Engineer: How does a binder cover an oily stretch of helix while accommodating the lysines and arginine scattered along it? That is the problem at this site on a DUF6565 domain-containing protein from Flavobacterium.

The target sequence is: MAINVQKGQNKNLITKWICLLAIICFSSCQSFKKESFLNNLESFVNEVELRCENYKENDWTVADKKYNSFIEFKYPEFRSIMTAAEISKANILFGKYKALKVKARILNFKQGLNDMLEQATSFTNEIASDSTLNNK

The starting minibinder, 81 residues long, is: SREALRAAVREFFDVKRESKRFLRELLGEDDDEDEGLPDEERIARRAARLIAKEPALARLRALFRRMIRALRRVRELAAQQ

Analyst: Every structure and outcome here comes from computation, and none reflects a measured affinity. Each mutant is compared with the parent, meaning the best design up to that point.

Engineer: The binder's Leu27, in its first helix, rests against the target's Ile106 and Leu107. What does Leu27Phe do?

Analyst: It comes out far behind in the prediction. The mutant has no reliable placement on the target, so its contacts are unknown. The bulky, rigid ring may not fit where leucine does.

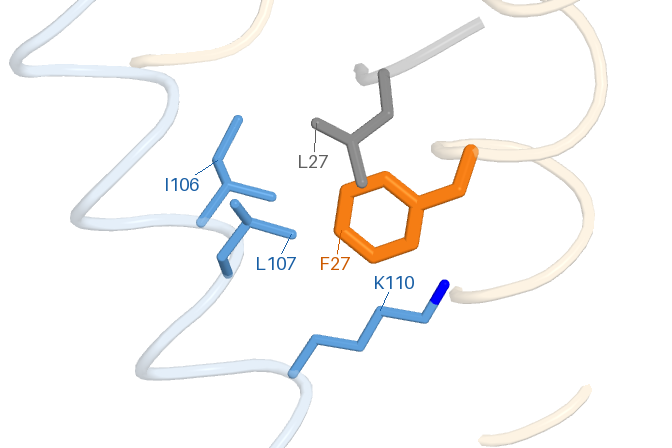
Leu27Phe is shown with the old side chain in gray, the new one in orange, and target residues Ile106, Leu107 and Lys110 in blue. The close-ups each come from a single predicted structure, whose polar contacts are dashed; the description keeps to bonds found in a majority of the models.

Engineer: In the binder's second helix, Leu60 touches the target's Phe109. What about Leu60Val?

Analyst: The modelled interaction gets weaker, and no dependable arrangement of the complex emerges. Valine is a carbon smaller and perhaps leaves space unfilled beside the ring.

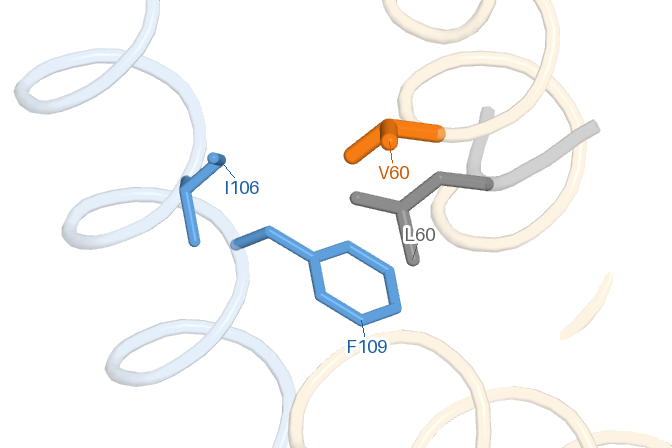
Leu60Val is shown with target residues Ile106 and Phe109.

Engineer: Suppose Glu40Lys and Glu54Leu come together. Binder Glu40 meets target Ile92, while binder Glu54 touches target Val102 and forms a salt bridge with Arg105.

Analyst: The pair is expected to hurt badly, and leaves no trustworthy structure to inspect. Both swaps make the binder more positive opposite a lysine-rich surface, which could be unfavorable, but neither can be blamed alone.

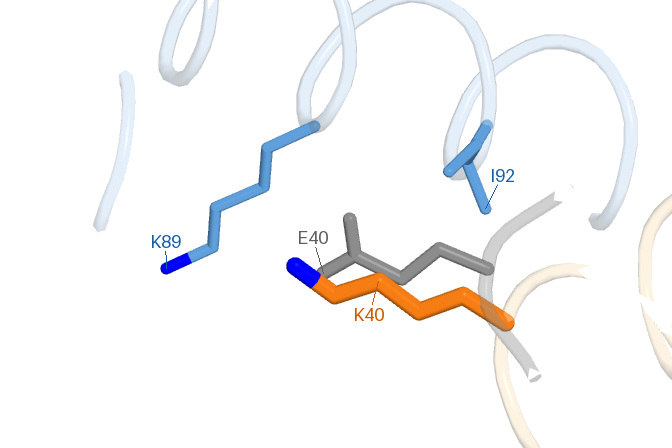
Glu40Lys is shown with target residues Lys89 and Ile92.

Engineer: Back at binder Leu60, beside the target's Phe109, how does Leu60Ile fare?

Analyst: The prediction is about level, so the parent stays. Isoleucine keeps the Phe109 contact, although binder Arg2 loses its hydrogen bond to target Asn135. Isoleucine branches near the backbone just as valine does, which suggests that valine's trouble is size.

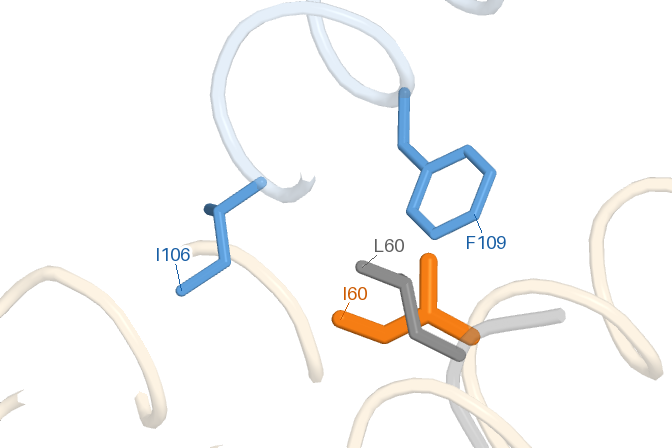
Leu60Ile is shown with target residues Ile106 and Phe109.

Engineer: Ala47, in the binder's second helix, only grazes the target's Gly95, Lys96 and Ala99. What happens with Ala47Asn?

Analyst: This mutant comes out far ahead in the prediction and becomes the parent. Asn47 settles against all three residues, probably because the small glycine and alanine leave room for a longer side chain. Elsewhere, binder Phe13 reaches target Asn125 and binder Lys53 reaches target Ile106, while the Arg2 hydrogen bond disappears.

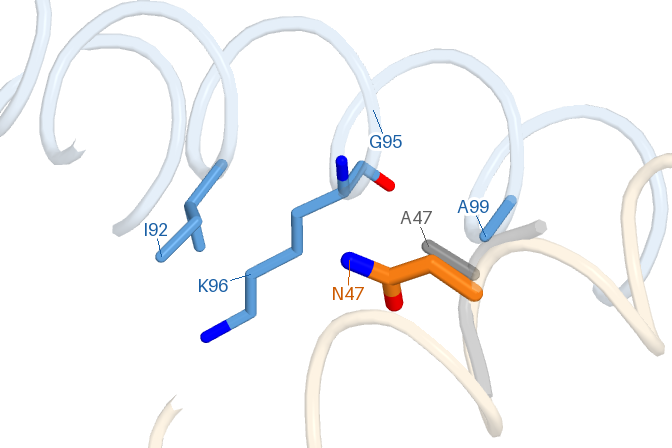
Ala47Asn is shown with target residues Ile92, Gly95, Lys96 and Ala99.

Engineer: Binder Leu57 now lies against the target's Arg105 and Ile106. And Leu57Tyr?

Analyst: The modelled interaction weakens. Tyrosine keeps both neighbors and adds target Phe109, and other contacts appear, including a hydrogen bond from binder Asn47 to the backbone of target Ile92. However, the binder's new Phe13 and Lys53 contacts vanish. Making room for the ring may shift the helices unfavorably.

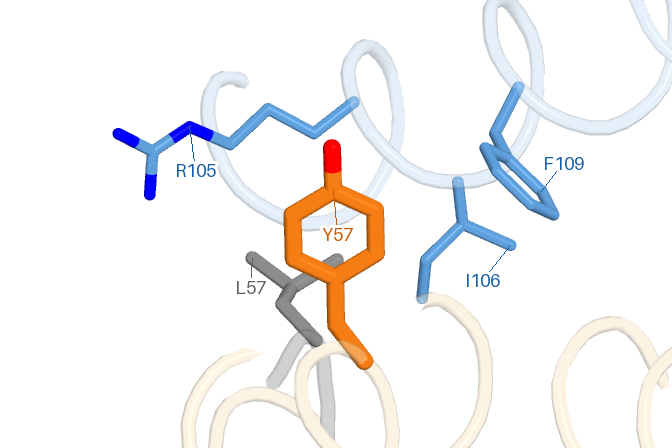
Leu57Tyr is shown with target residues Arg105, Ile106 and Phe109.

Engineer: What about Glu54Gln with Ala78Gly? The glutamate touches target Val102 and pairs with Arg105, and the alanine, near the binder's end, meets target Ile127.

Analyst: The prediction hardly moves, and neither swap is kept. Gln54 stays against Val102 without the salt bridge, and Gly78 only brushes Ile127, which binder Val74 now contacts. The salt bridge seems dispensable, although other shifts, such as the returning Arg2 hydrogen bond, could mask a cost.

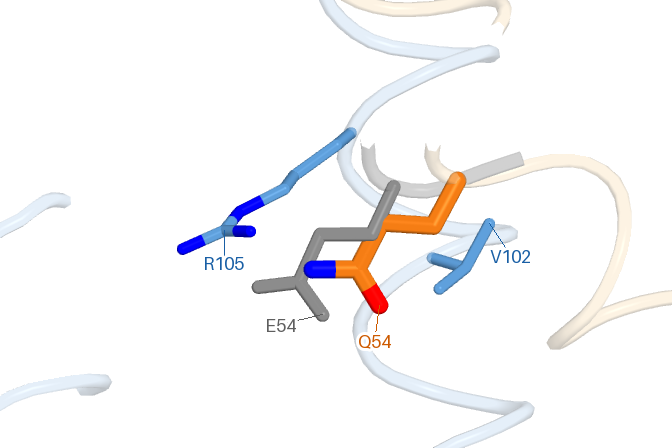
Glu54Gln is shown with target residues Val102 and Arg105.

Engineer: In the parent, binder Arg2 makes only glancing contact with target Asn134. What does Arg2Ala change?

Analyst: It is expected neither to help nor to hurt, so arginine remains. Alanine has no lasting contact with the target, and binder Ile68 loses target Met116. This tip of the first helix probably contributes little.

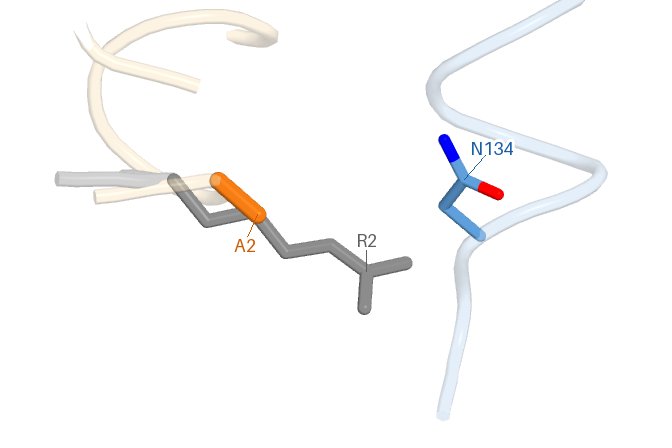
Arg2Ala is shown with target residue Asn134.

Engineer: Further along that binder helix, Phe12 sits among the target's Leu117, Ala120, Thr121 and Thr124. How does Phe12Ser do?

Analyst: It falls behind in the prediction. Serine manages just a light touch on Thr124, and the binder's Phe13, Met67 and Ala78 also lose contacts, despite gains at Asn47 and Val74. A small polar group presumably cannot cover the broad patch that the ring buries.

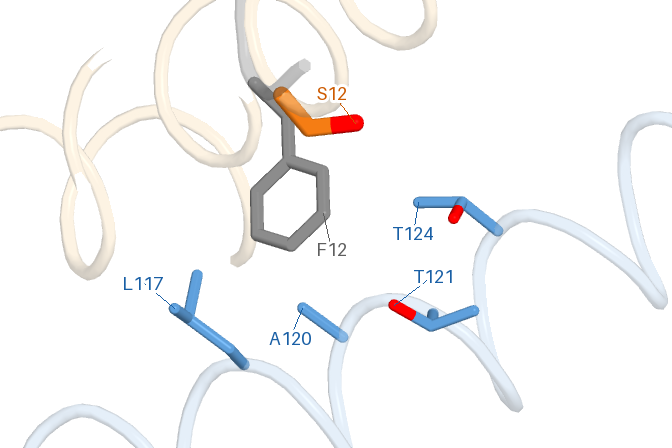
Phe12Ser is shown with target residues Leu117, Ala120, Thr121 and Thr124.

Engineer: And Leu60Met, at the binder position facing the target's Phe109?

Analyst: The modelled interaction is about as strong as before, and leucine stays. Methionine reaches target Ile106 as well as Phe109, but the binder loses its Glu54 salt bridge and contacts from Leu57 and Met67. The position appears to accept various nonpolar shapes of roughly leucine's size.

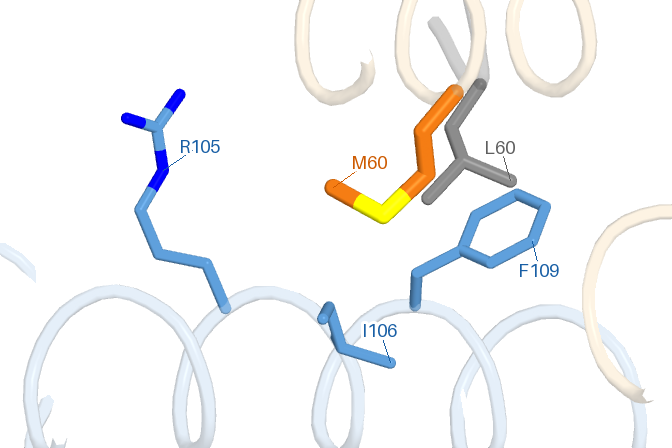
Leu60Met is shown with target residues Arg105, Ile106 and Phe109.

Engineer: Binder Leu27 currently touches the target's Ile106, Leu107 and Lys110. What follows from Leu27Asp?

Analyst: It roughly ties with the parent in the prediction and is not carried forward. Aspartate trades the nonpolar contacts for a salt bridge with Lys110, while the binder's Lys16, Asn47 and Leu71 gain interactions. These may offset the lost packing. The position seems to tolerate a small charged group better than a ring, though those swaps have different parents.

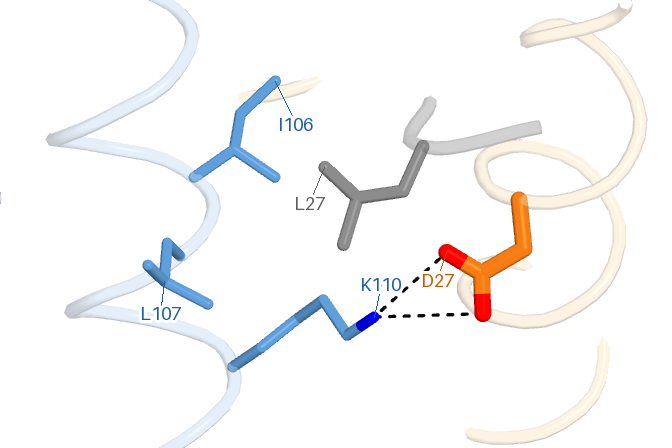
Leu27Asp is shown with target residues Ile106, Leu107 and Lys110.

Engineer: Leu50, in the binder's second helix, lies against target Ala99 and Lys103. What about Leu50Gln?

Analyst: The modelled interaction gets stronger, making this the new parent. Glutamine keeps both contacts, binder Asn47 hydrogen bonds to the backbone of target Ile92, and binder Val74 meets target Ile127. An amide may suit the neighborhood of a charged lysine better than leucine does. The hydrogen bond is an incomplete explanation, since it also appears in mutants that fall behind.

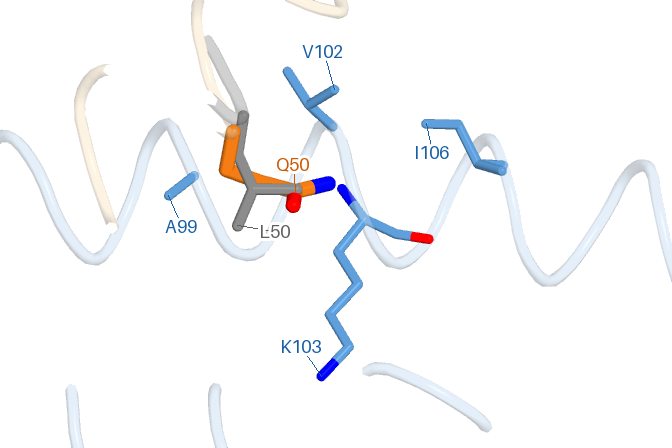
Leu50Gln is shown with target residues Ala99, Val102, Lys103 and Ile106.

Engineer: Consider Lys16Thr with Arg65Glu. Binder Lys16 touches target Leu117 and hydrogen bonds to Thr121, while binder Arg65 has no consistent partner on the target.

Analyst: Together they come out ahead in the prediction, and both enter the parent. Thr16 keeps Leu117 without the hydrogen bond, and Glu65 stays out of steady contact. The binder's Leu57 and Arg61 gain target Phe109, and its Phe64 gains Gly112, while its Arg2, Val9 and Phe12 shed contacts. Closer central packing or reduced positive charge could be responsible, but the two swaps' effects cannot be separated.

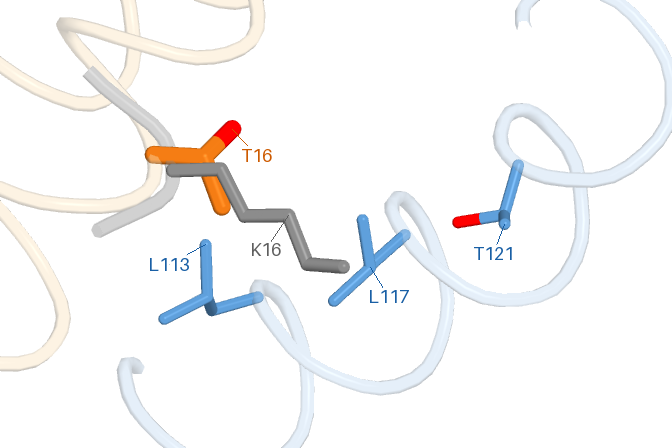
Lys16Thr is shown with target residues Leu113, Leu117 and Thr121.

Engineer: Binder Leu71 meets target Met116 and Ala120, and binder Ala78 now meets target Phe123. What do Leu71Phe and Ala78Val do together?

Analyst: They leave the prediction essentially unchanged, so the parent stands. Phe71 adds target Gln119 and Phe123, and Val78 adds Ile127. Meanwhile binder Phe64 loses Met116 and binder Val74 loses Phe123, so the extra bulk may simply redistribute the packing.

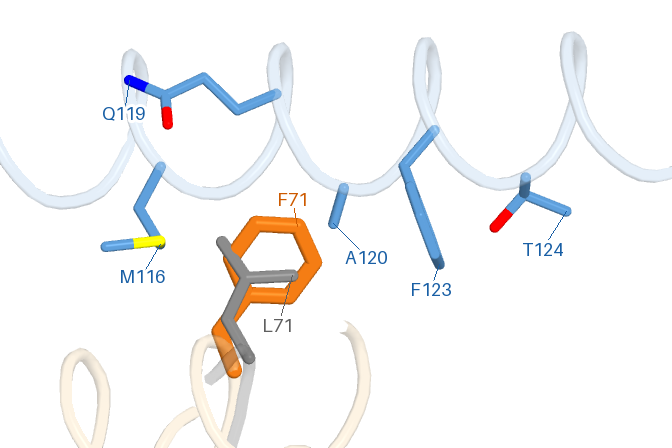
Leu71Phe is shown with target residues Met116, Gln119, Ala120, Phe123 and Thr124.

Engineer: How about Phe64Tyr with Arg75Asn? The binder's phenylalanine covers target Phe109, Gly112 and Met116, and its arginine leans on target Phe123.

Analyst: No real difference is predicted, and neither swap is retained. Tyr64 keeps the same neighbors, while Asn75 scarcely reaches Phe123. The preserved ring probably does the same job, and the arginine contact may matter little.

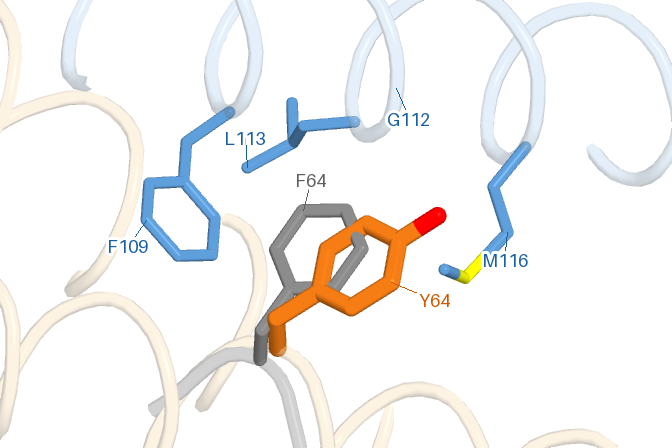
Phe64Tyr is shown with target residues Phe109, Gly112, Leu113 and Met116.

Engineer: Binder Lys53 rests on the target's Ile106. What is the effect of Lys53Arg?

Analyst: That swap is expected to hurt, so lysine stays. Arginine still touches Ile106, but binder Leu27 loses target Leu107. The broader charged group might disturb nearby packing, though the contacts do not clearly explain the result.

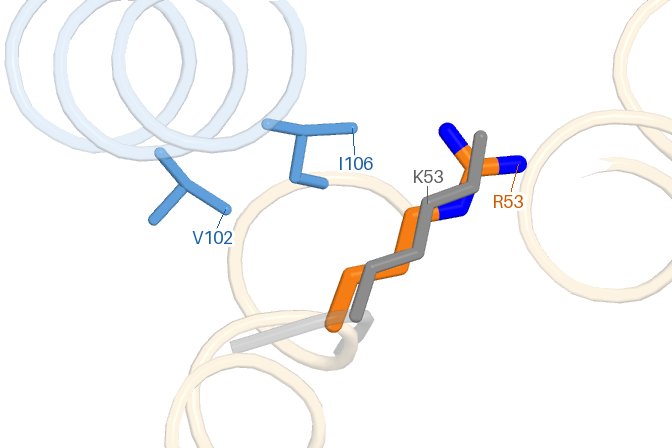
Lys53Arg is shown with target residues Val102 and Ile106.

Engineer: Which design is best overall?

Analyst: The one carrying Lys16Thr, Ala47Asn, Leu50Gln and Arg65Glu. It comes out far ahead of the starting design in the prediction, and its interface is modelled with confidence.

Its sequence is: SREALRAAVREFFDVTRESKRFLRELLGEDDDEDEGLPDEERIARRNARQIAKEPALARLRALFERMIRALRRVRELAAQQ

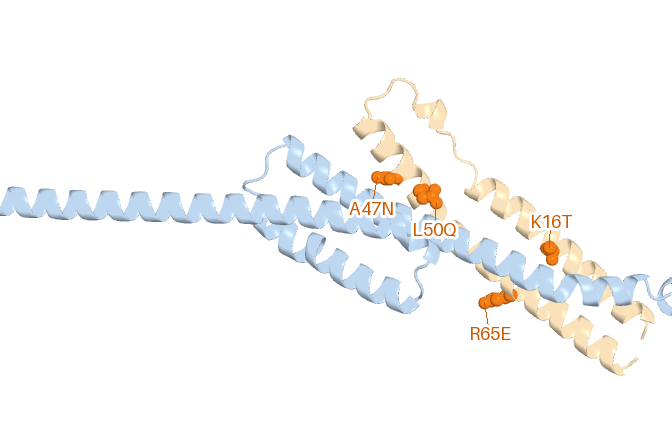
The whole final complex is shown with the target in pale blue, the binder in pale orange, and side chains that differ from the start as orange spheres.

Engineer: So what does this target want from a binder?

Analyst: The predictions favor a long nonpolar face with polar side chains toward one end. The clearest gain is asparagine at binder position 47, filling the space by target Gly95 and Ala99. Glutamine at binder position 50, beside target Lys103, adds to it. Thr16 and Glu65 on the binder are supported only as a pair.

Along the nonpolar face, they favor a large side chain such as phenylalanine at binder position 12, over target Leu117 and Ala120. Around target Ile106 and Phe109, they favor leucine at binder position 57 and something of leucine's size at 60. An aromatic ring at binder position 64 lies over target Gly112 and Met116, though no mutant tests its removal.

On the binder, the predictions argue against rings at 27 and 57, serine at 12, valine at 60, arginine at 53, and Glu40Lys combined with Glu54Leu. Extra bulk at 71 and 78 together brings no computed gain, so a larger side chain seems useful mainly where the target leaves room for it.